Antibody mutations against a dioxygenase beta subunit

An aspartate on a surface loop marks one end of this site on the beta subunit of an aromatic-ring-hydroxylating dioxygenase from Pseudomonadota. The binder is an antibody Fv, with its heavy chain (HC) and light chain (LC) each numbered sequentially. Every structure here, and every verdict on how a mutation affects binding, is computed rather than measured.

Target sequence: MQMIDQDLHSLLLHHAVDRFNAAYAATLDDRRFNEWPECFVEDARYKVQARENFDRGLPLALLALESQGMLRDRIYGTSQTIYHGPYYTRHVVSPARITHAGEGTADDPIRAEANYAVFRTKPGSVSEVYQVGRYIDAFVNTDNGLKLQSRTCVYDSEMVLNSLIYPV

Starting design: VH: QITLKESGPTLVKPTQTLTLTCTFSGFTPFPLKILDSWIRQPPGKALEWLASISQFGNEIYNPSLKSRLTVTKDTSKNQVVLTMTNMDPVDTATYYCARAVLNMLPYWGQGTLVTVSS VL: DIQMTQSPSSLSTSVGDRVTITCRASQDIRDYVAWYQQKPGKAPKLLIYDASYLHSGVASRFSGSGSGTDFTFTISSLQPEDVATYFCQQTYTDVFTFGQGTKLEIK

This is the structural model for those sequences.
């Protein structure tokens, strides 16, 4: 039935984005940083931007990476700190909201949002907030499943703890 | 209405090649990974996956049967075709086509029984 | 290949009883398991996906749980129309593998 098929499409699309976000979070939290760029397509964009600047349409961002290659370069350049740093991270990601159920192509991506909280913990210390905000995403469908065409992390605090070393 | 329908011979002789066609109708574009799949079930026995083809044209085969299988897709006819060589009586089974979404199988054809005997 | 080992192979219980079927994967597959119902002469019907999600239109007496290697399928109160064979599938890889099935009968 056509109505049942559309309901199944909506449910599975929402579910697929939630599965993606869970796998993305696990990749980072389990320190599999070399797999992080694989969550993105080749010409993807990754941006971490303060809410005030995002809301005003300003280009200023704490971090802006404009290709999968730049994500790989970032991981390579920080590998000693990331792999051997004193902190554990933990992502908590809300259920996704599909804002546009596109065809999953580069020209008509699936657009979604989710809230995130990333905590970090030095062994022997209490857990502390690393960053809180929301993902604003565009996804493309591939033979390897959904991949990010873009992820903009809009964080709520103008100040972050230490430098932004750990990906969010 | 969404349908999958298997078509092809119901009786083949040992050593012959089986060709089955699955015709898809009523499906709308799906923005997730789809594997159009062939699965068989011998009478009273477990399901066995044979082969799949993605909407991007990637072919995936059951490793234990790979030398005997070919799966192709004709997008103009909304058809997926399975070819299985050197049929044997142990290959007697109901052959299903199914559409996998996220590797789960919400869509199945009714199946076609293929008997392999002299 | 990821092997899915299902038990029991058959089960006979009374209407209203709780039914439990288990499936074990040969490796960690997270929650990537689906469960199917198949009535004689019919194609399988998807009931549960990702171990615990109820497929659209499936009665709420059906449920699933588990992660890693051990998975459970439950019918909370068996109904006469639930007589069928039930089986699991790992959805972790593109090489689909299925459990052997559990034939469910009413006493």
């Amino acid at each position: 039935m056509q109505m049942i098929d559309q309901d199944l499409h909506s449910l599975l699309l929402h579910h697929a984005v939630d599965r993606f976000n869970a796998a993305y979070a696990a990749t980072l939290d389990d320190r599999r940083f070399n797999e992080w760029p694989e969550c993105f397509v080749e010409d993807a964009r990754y941006k971490v931007q303060a809410r005030e600047n995002f809301d005003r349409g300003l280009p200023l961002a704490l971090l802006a990476l404009e290709s999968q290659g730049m994500l790989r370069d970032r991981i390579y350049g920080t590998s000693q700190t990331i792999y051997h740093g004193p902190y554990y991270t933990r992502h908590v990601v809300s259920p996704a909201r599909i804002t546009h159920a596109g065809e999953g192509t580069a020209d008509d991506p699936i657009r979604a949002e989710a809230n995130y909280a990333v905590f970090r913990t030095k062994p022997g210390s209490v857990s502390e907030v690393y960053q809180v905000g929301r993902y604003i995403d565009a996804f493309v469908n591939t033979d390897n499943g959904l991949k990010l065409q873009s992820r903009t992390c809009v964080y709520d605090s103008e100040m972050v703890l230490n430098s932004l070393i750990y990906p969010v | 209405q969404i349908t999958l329908k298997e078509s092809g011979p119901t009786l083949v002789k040992p050593t012959q090649t089986l060709t089955l066609t699955c015709t898809f109708s009523g499906f709308t574009p799906f923005p997730l990974k789809i594997l159009d799949s062939w699965i068989r079930q011998p009478p009273g026995k477990a399901l066995e996956w044979l082969a799949s083809i993605s909407q991007f044209g990637n072919e995936i085969y059951n490793p234990s049967l790979k030398s005997r299988l070919t799966v192709t897709k004709d997008t103009s006819k909304n058809q997926v075709v399975l070819t299985m060589t050197n049929m044997d009586p142990v290959d007697t089974a109901t052959y299903y086509c199914a559409r996998a979404v996220l590797n789960m199988l919400p869509y199945w054809g009714q199946g076609t029984l293929v008997t392999v005997s002299s | 290949d990821i092997q899915m080992t299902q038990s029991p192979s058959s089960l006979s219980t009374s209407v209203g009883d709780r039914v439990t079927i288990t499936c074990r994967a040969s490796q960690d597959i997270r929650d990537y398991v689906a469960w199917y119902q198949q009535k004689p002469g019919k194609a399988p019907k998807l009931l549960i996906y990702d171990a615990s999600y109820l497929h659209s239109g499936v009665a709420s007496r059906f449920s699933g749980s588990g992660s890693g290697t051990d998975f459970t399928f439950t019918i909370s109160s068996l109904q006469p129309e639930d007589v069928a064979t039930y089986f699991c599938q790992q959805t972790y890889t593109d090489v689909f593998t299925f459990g052997q099935g559990t034939k469910l009968e009413i006493k």

That aspartate is target Asp143, which shares its loop with Thr142 and sits just beyond Asn141. Much of the remaining site is helical, running from target Asp5 to Arg19. Each trial modifies the baseline, meaning the best design so far, and is compared with it.

Q: What happens with alanine in place of HC Pro31 and serine in place of LC Tyr32?

A: Predicted affinity falls sharply. In the starting design, HC Pro31 in CDR-H1 rests against target Glu103 and Ile110, while LC Tyr32 in CDR-L1 lies against target Arg19. Smaller side chains may give up this packing, but the variant cannot be placed reliably, and neither mutation can be blamed alone.

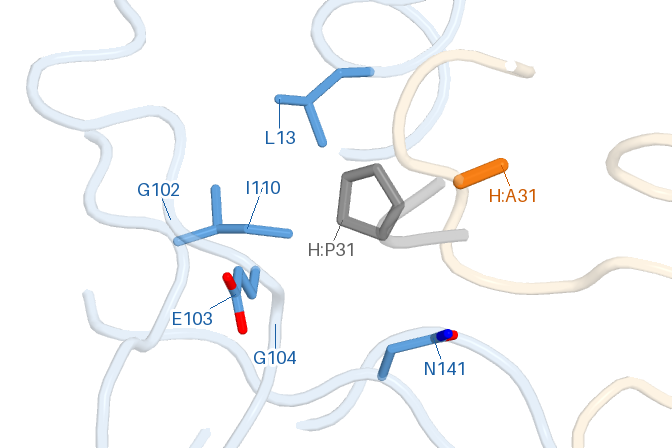
Alanine in place of HC Pro31, overlaid on the baseline pose near target Glu103, Ile110 and Asn141, with the old side chain gray, the new one orange and target residues blue. The close-ups each come from a single predicted structure, whose polar contacts are dashed; a bond that most other predictions lack is treated as absent in the text.

Q: How does asparagine in place of HC Pro29 fare?

A: This variant is predicted to bind better and becomes the baseline. The CDR-H1 proline only grazes target His9, and asparagine grazes both His9 and Glu103. HC Pro31 meanwhile loses its backbone hydrogen bond to target Asn141, so the contacts do not explain the gain.

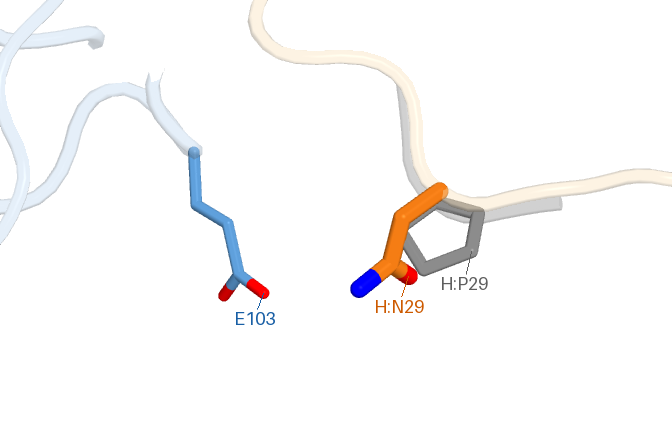
Asparagine in place of HC Pro29, with target Glu103.

Q: What follows from tyrosine in place of HC Ser54 and glycine in place of HC Leu102?

A: The design is predicted to bind far worse. HC Ser54 in CDR-H2 hydrogen-bonds to target Asp143, and HC Leu102 in CDR-H3 leans on target Ala16 and Arg19. Tyrosine may crowd the loop while glycine strips packing from the helix, though there is no dependable pose to check.

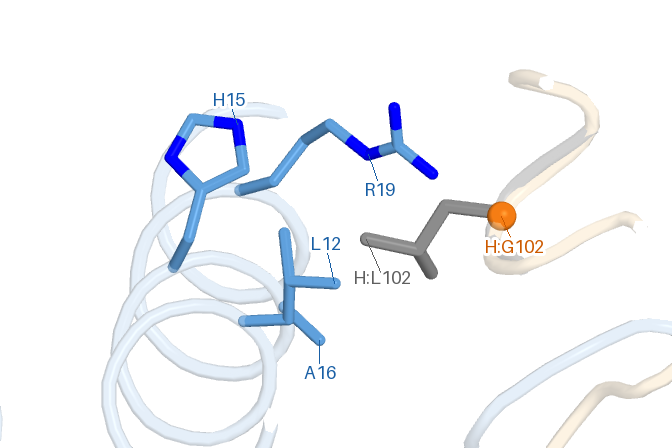
Glycine in place of HC Leu102, overlaid on the baseline pose near target Ala16 and Arg19.

Q: What about phenylalanine in place of both HC Pro31 and HC Leu32?

A: Predicted affinity drops steeply. HC Leu32 nestles among target Leu12, Leu13, Ala16 and Leu146, with its backbone hydrogen-bonded to Asn141, and HC Pro31 packs alongside. The variant's placement is uncertain, but this hydrophobic patch plausibly lacks room for the added rings.

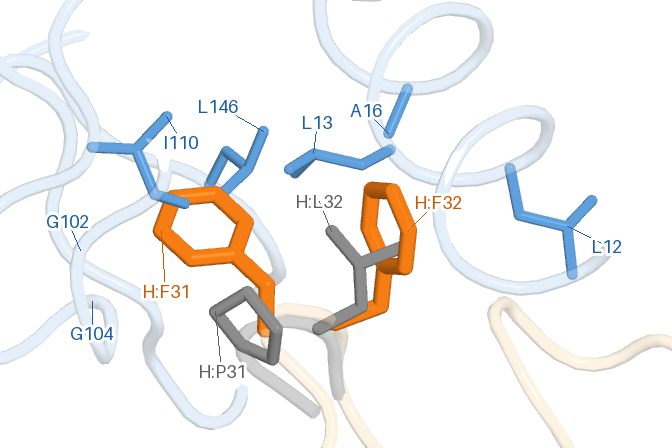
Phenylalanine in place of HC Pro31 and Leu32, overlaid on the baseline pose near target Leu13, Ile110 and Leu146.

Q: How do tyrosine in place of HC Lys33 and threonine in place of HC Phe56 compare with the baseline?

A: Modelled binding is much weaker. HC Lys33 hydrogen-bonds to target Asn141 and the backbone of Asp143, while HC Phe56 in CDR-H2 covers target Asn141, Thr142 and Asp143. No trustworthy pose emerges for the variant, perhaps because both mutations disturb the hold on this same stretch.

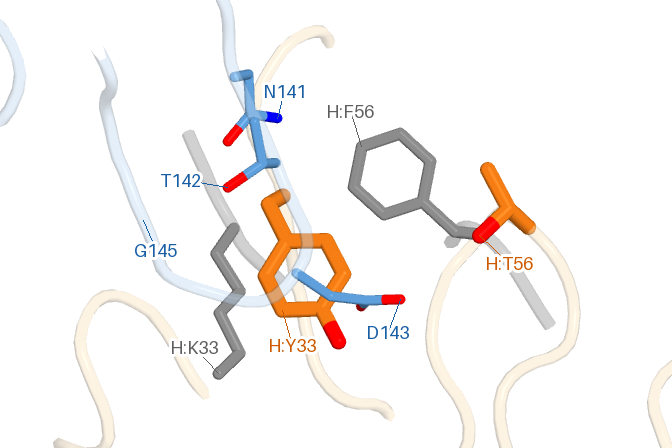
Tyrosine in place of HC Lys33 and threonine in place of HC Phe56, overlaid on the baseline pose near target Asn141, Thr142 and Asp143.

Q: What does glutamate in place of HC Pro31 do?

A: It greatly lowers predicted affinity. The baseline proline fits against target Leu13, Glu103 and Ile110, whereas glutamate's contacts cannot be assigned with confidence. A flexible, negatively charged side chain probably suits neither the hydrophobic neighbours nor the acidic one.

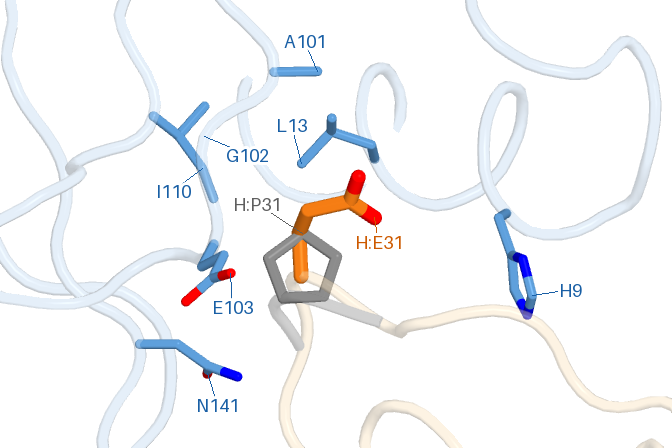
Glutamate in place of HC Pro31, with target Leu13, Glu103 and Ile110.

Q: What comes of isoleucine in place of HC Leu102 and proline in place of LC Tyr53?

A: Predicted affinity falls. Isoleucine gives up leucine's packing against target Ala16 and Arg19 and merely brushes His15. In CDR-L2, proline loses tyrosine's contact with that histidine. HC Asn29 gains a hydrogen bond to target Glu103 and HC Met104 meets target Leu12, but these apparently fail to offset the losses.

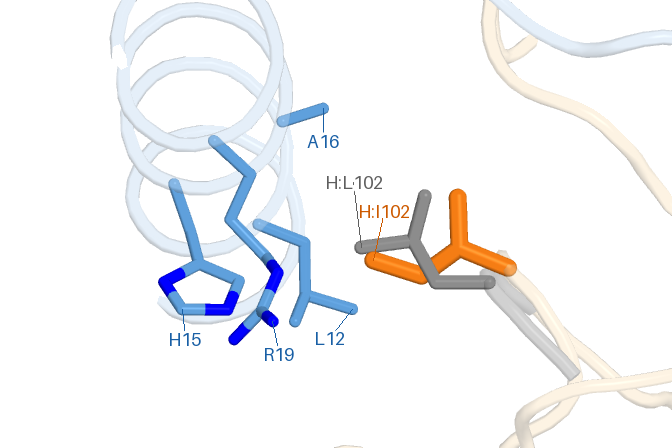
Isoleucine in place of HC Leu102, with target His15, Ala16 and Arg19.

Q: How does the design respond to lysine in place of HC Phe56?

A: It is predicted to bind far worse. Phenylalanine lays a flat face over target Asn141, Thr142 and Asp143. Lysine could in principle pair with the aspartate, yet the variant has no reliable pose, suggesting that charge cannot substitute for the ring here.

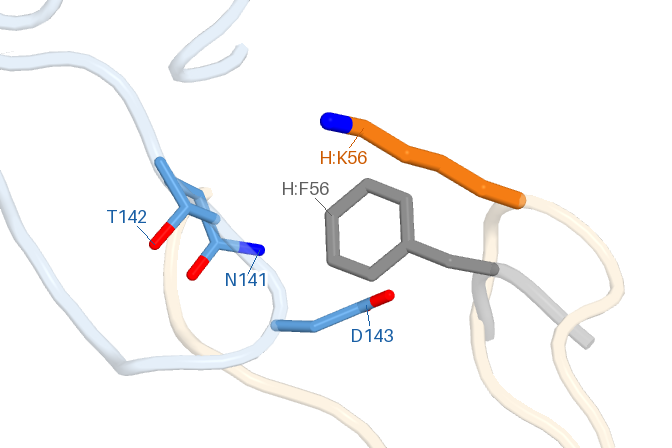
Lysine in place of HC Phe56, with target Asn141, Thr142 and Asp143.

Q: What happens with phenylalanine in place of HC Pro31 on its own?

A: A large fall in predicted affinity follows. Proline's fit against target Leu13, Glu103 and Ile110 gives way to an uncertain arrangement. This trial shows that the mutation is damaging even with HC Leu32 intact, perhaps through excess bulk or the loss of proline's backbone constraint.

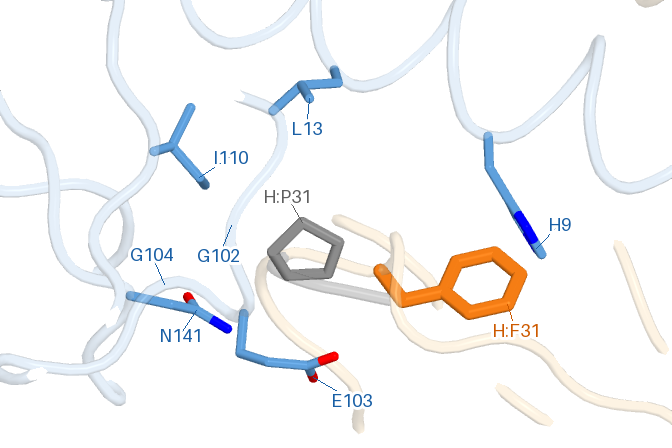
Phenylalanine in place of HC Pro31, with target Leu13, Glu103 and Ile110.

Q: What about tryptophan in place of HC Leu32 and lysine in place of LC Tyr53?

A: Binding is expected to be far weaker. Tryptophan may overfill leucine's space among target Leu12, Leu13, Ala16 and Leu146, and lysine removes the ring that lies against target His15. The variant cannot be positioned confidently, and the effects are not separable.

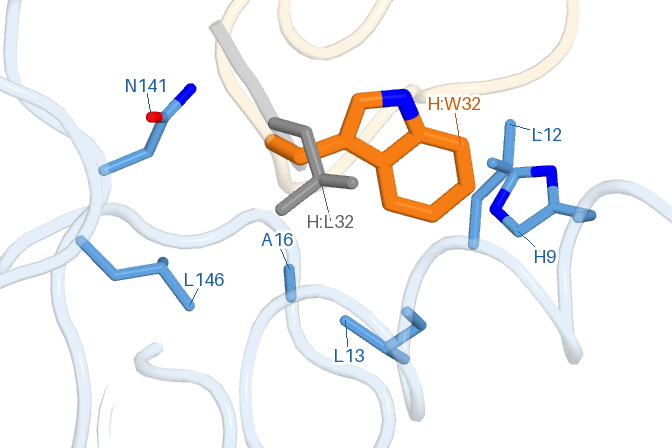
Tryptophan in place of HC Leu32, with target Leu12, Leu13, Ala16 and Leu146.

Q: What follows from arginine in place of HC Asn58 and isoleucine in place of HC Val101?

A: Predicted affinity rises, and both mutations join HC Asn29 in the baseline. Where the CDR-H2 asparagine hardly reaches target Asp143, arginine packs against it, forms a salt bridge and hydrogen-bonds to its backbone. In CDR-H3, isoleucine keeps valine's contact with target Leu12.

Elsewhere, LC Asp31 gains a salt bridge to target Arg19 and HC Tyr107 settles against target Asp5, while HC Lys33 loses its bond to the target Asp143 backbone. Arginine's reach and charge offer a likely explanation, but neither mutation is tested alone.

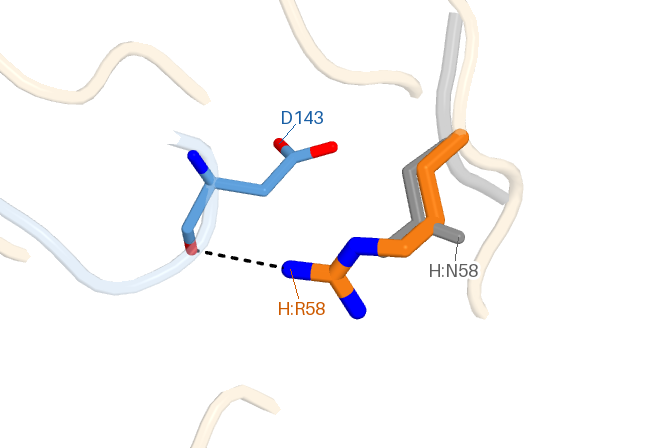
Arginine in place of HC Asn58, with target Asp143.

Q: How does lysine in place of both HC Phe30 and HC Arg58 fare?

A: The pair is predicted to bind worse. HC Lys30 abandons the ring's contact with target His9 and only skims Glu103 and Asn141. HC Lys58 still touches target Asp143, but without the salt bridge or hydrogen bond, so keeping the charge does not preserve arginine's interactions. HC Leu32 also loses contact with target Ala16 and Leu146.

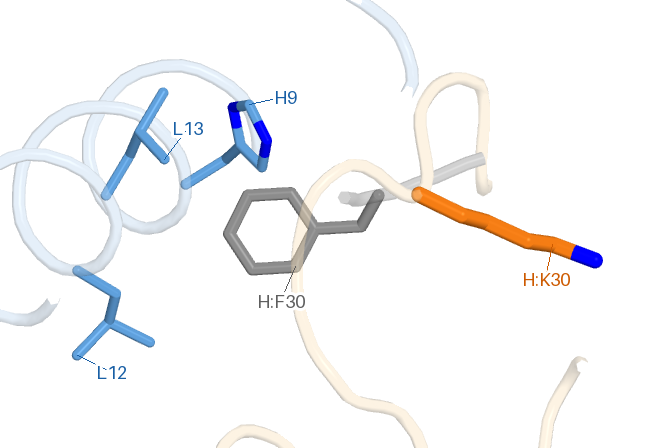
Lysine in place of HC Phe30, with target His9, Leu12 and Leu13.

Q: What does phenylalanine in place of HC Pro31 do in the current baseline?

A: Predicted affinity again falls sharply. The ring trades proline's contacts with target Glu103 and Ile110 for His9, Leu13 and Gly102. Its backbone bonds to target Asn141, but HC Leu32 and Lys33 lose their own backbone bonds there, and HC Arg58 loses its bond to the target Asp143 backbone. Accommodating the ring seems to pull CDR-H1 out of register.

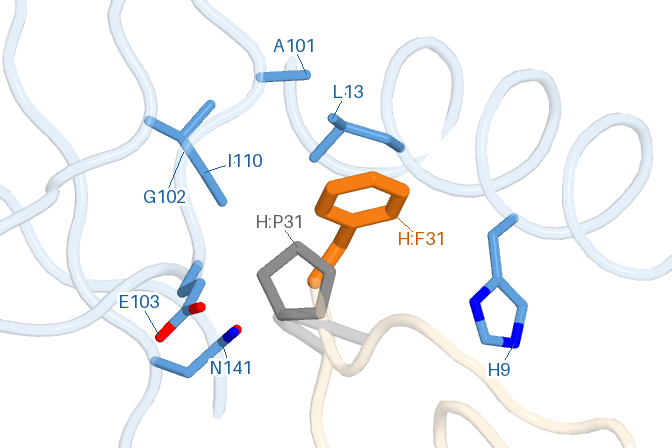
Phenylalanine in place of HC Pro31, with target His9, Leu13, Gly102 and Asn141.

Q: What comes of threonine in place of HC Phe56 alone?

A: The variant is predicted to bind much worse. Threonine makes no lasting contact where the ring covered target Asn141 through Asp143. Hydrogen bonds to that stretch from HC Leu32, Ser54 and Arg58 also disappear, although HC Lys33 regains its bond to the target Asp143 backbone. The ring therefore appears to support the surrounding polar contacts.

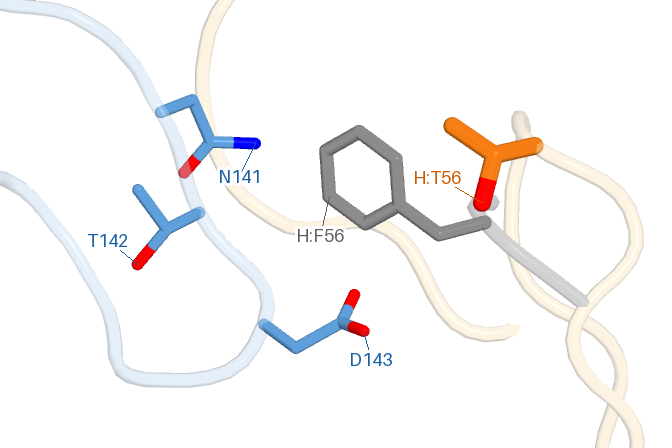
Threonine in place of HC Phe56, with target Asn141, Thr142 and Asp143.

Q: What happens with valine in place of HC Phe30 and leucine in place of HC Pro106?

A: Predicted binding improves, and both mutations enter the baseline. Valine keeps the contact with target His9, while the CDR-H3 leucine swaps a glancing touch on target Leu8 for one on Leu12. HC Ile101 shifts from target Leu12 to His9, and HC Tyr107 gains a hydrogen bond to that histidine, though some other helix packing is lost. A smaller residue at HC position 30 may let these neighbours approach, but the trial does not isolate it.

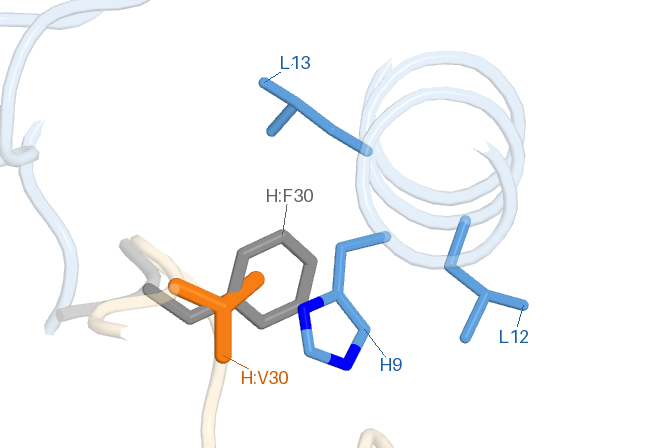
Valine in place of HC Phe30, with target His9, Leu12 and Leu13.

Q: How do tyrosine in place of HC Phe56 and isoleucine in place of LC Asp50 fare?

A: Predicted affinity falls a long way. Tyrosine retains the ring's packing and adds hydrogen bonding to target Asn141, although HC Lys33 loses its hold on target Asn141 and Asp143. In CDR-L2, isoleucine touches target His15 but forfeits aspartate's hydrogen bond to it and salt bridge to target Arg19, which now lies near the like-charged LC Arg30. Lost charge pairing is a plausible cause, but tyrosine may contribute.

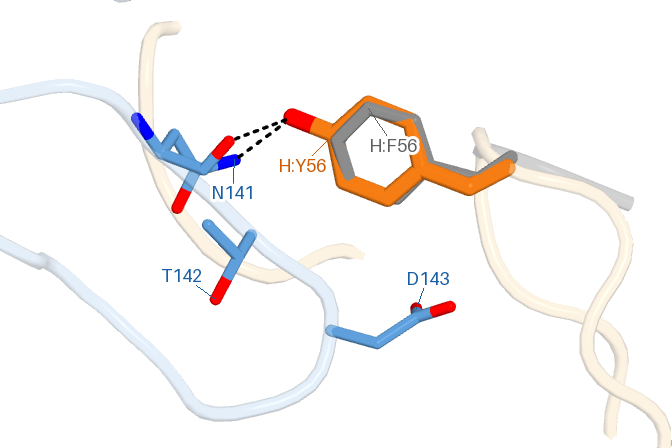
Tyrosine in place of HC Phe56, with target Asn141, Thr142 and Asp143.

The best design overall carries HC Asn29, Val30, Arg58, Ile101 and Leu106, with the LC unchanged. It is predicted to bind far better than the starting design, and its interface is modelled with confidence.

Final design: VH: QITLKESGPTLVKPTQTLTLTCTFSGFTNVPLKILDSWIRQPPGKALEWLASISQFGREIYNPSLKSRLTVTKDTSKNQVVLTMTNMDPVDTATYYCARAILNMLLYWGQGTLVTVSS VL: DIQMTQSPSSLSTSVGDRVTITCRASQDIRDYVAWYQQKPGKAPKLLIYDASYLHSGVASRFSGSGSGTDFTFTISSLQPEDVATYFCQQTYTDVFTFGQGTKLEIK

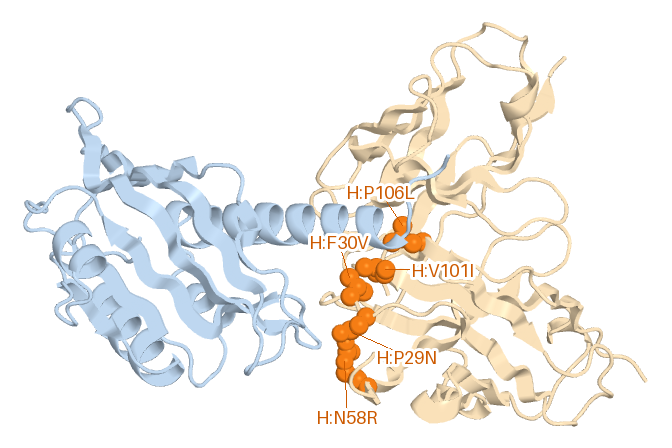
The final complex, with the target pale blue, the binder pale orange and side chains that differ from the start as orange spheres.

Around target Asn141 and Asp143, the predictions favor an aromatic ring surrounded by polar partners: HC Phe56 for packing, a small hydrogen-bonding HC Ser54, a long, positive HC Arg58, and the backbones of HC Leu32 and Lys33. Beside target Leu13 and Ile110 they favor compact, rigid HC Pro31. Single mutations give the clearest support to HC Pro31, Phe56 and Asn29, though the asparagine's benefit is unexplained.

Along the helix, where the evidence comes from paired mutations, the predictions favor medium-sized aliphatic side chains at HC positions 30, 32, 101 and 102. HC Tyr107 supplies hydrogen bonds to target Asp5 and His9, LC Tyr49 and Tyr53 meet target His15, and acidic LC Asp31 and Asp50 complement target Arg19.

The predictions argue against bulk or negative charge at HC position 31 and against removing the ring at HC position 56. More tentatively, they disfavor large aromatics at HC positions 32 and 54 and loss of the acid at LC position 50. A side chain that gains contacts of its own can still lower predicted affinity when its neighbours lose theirs.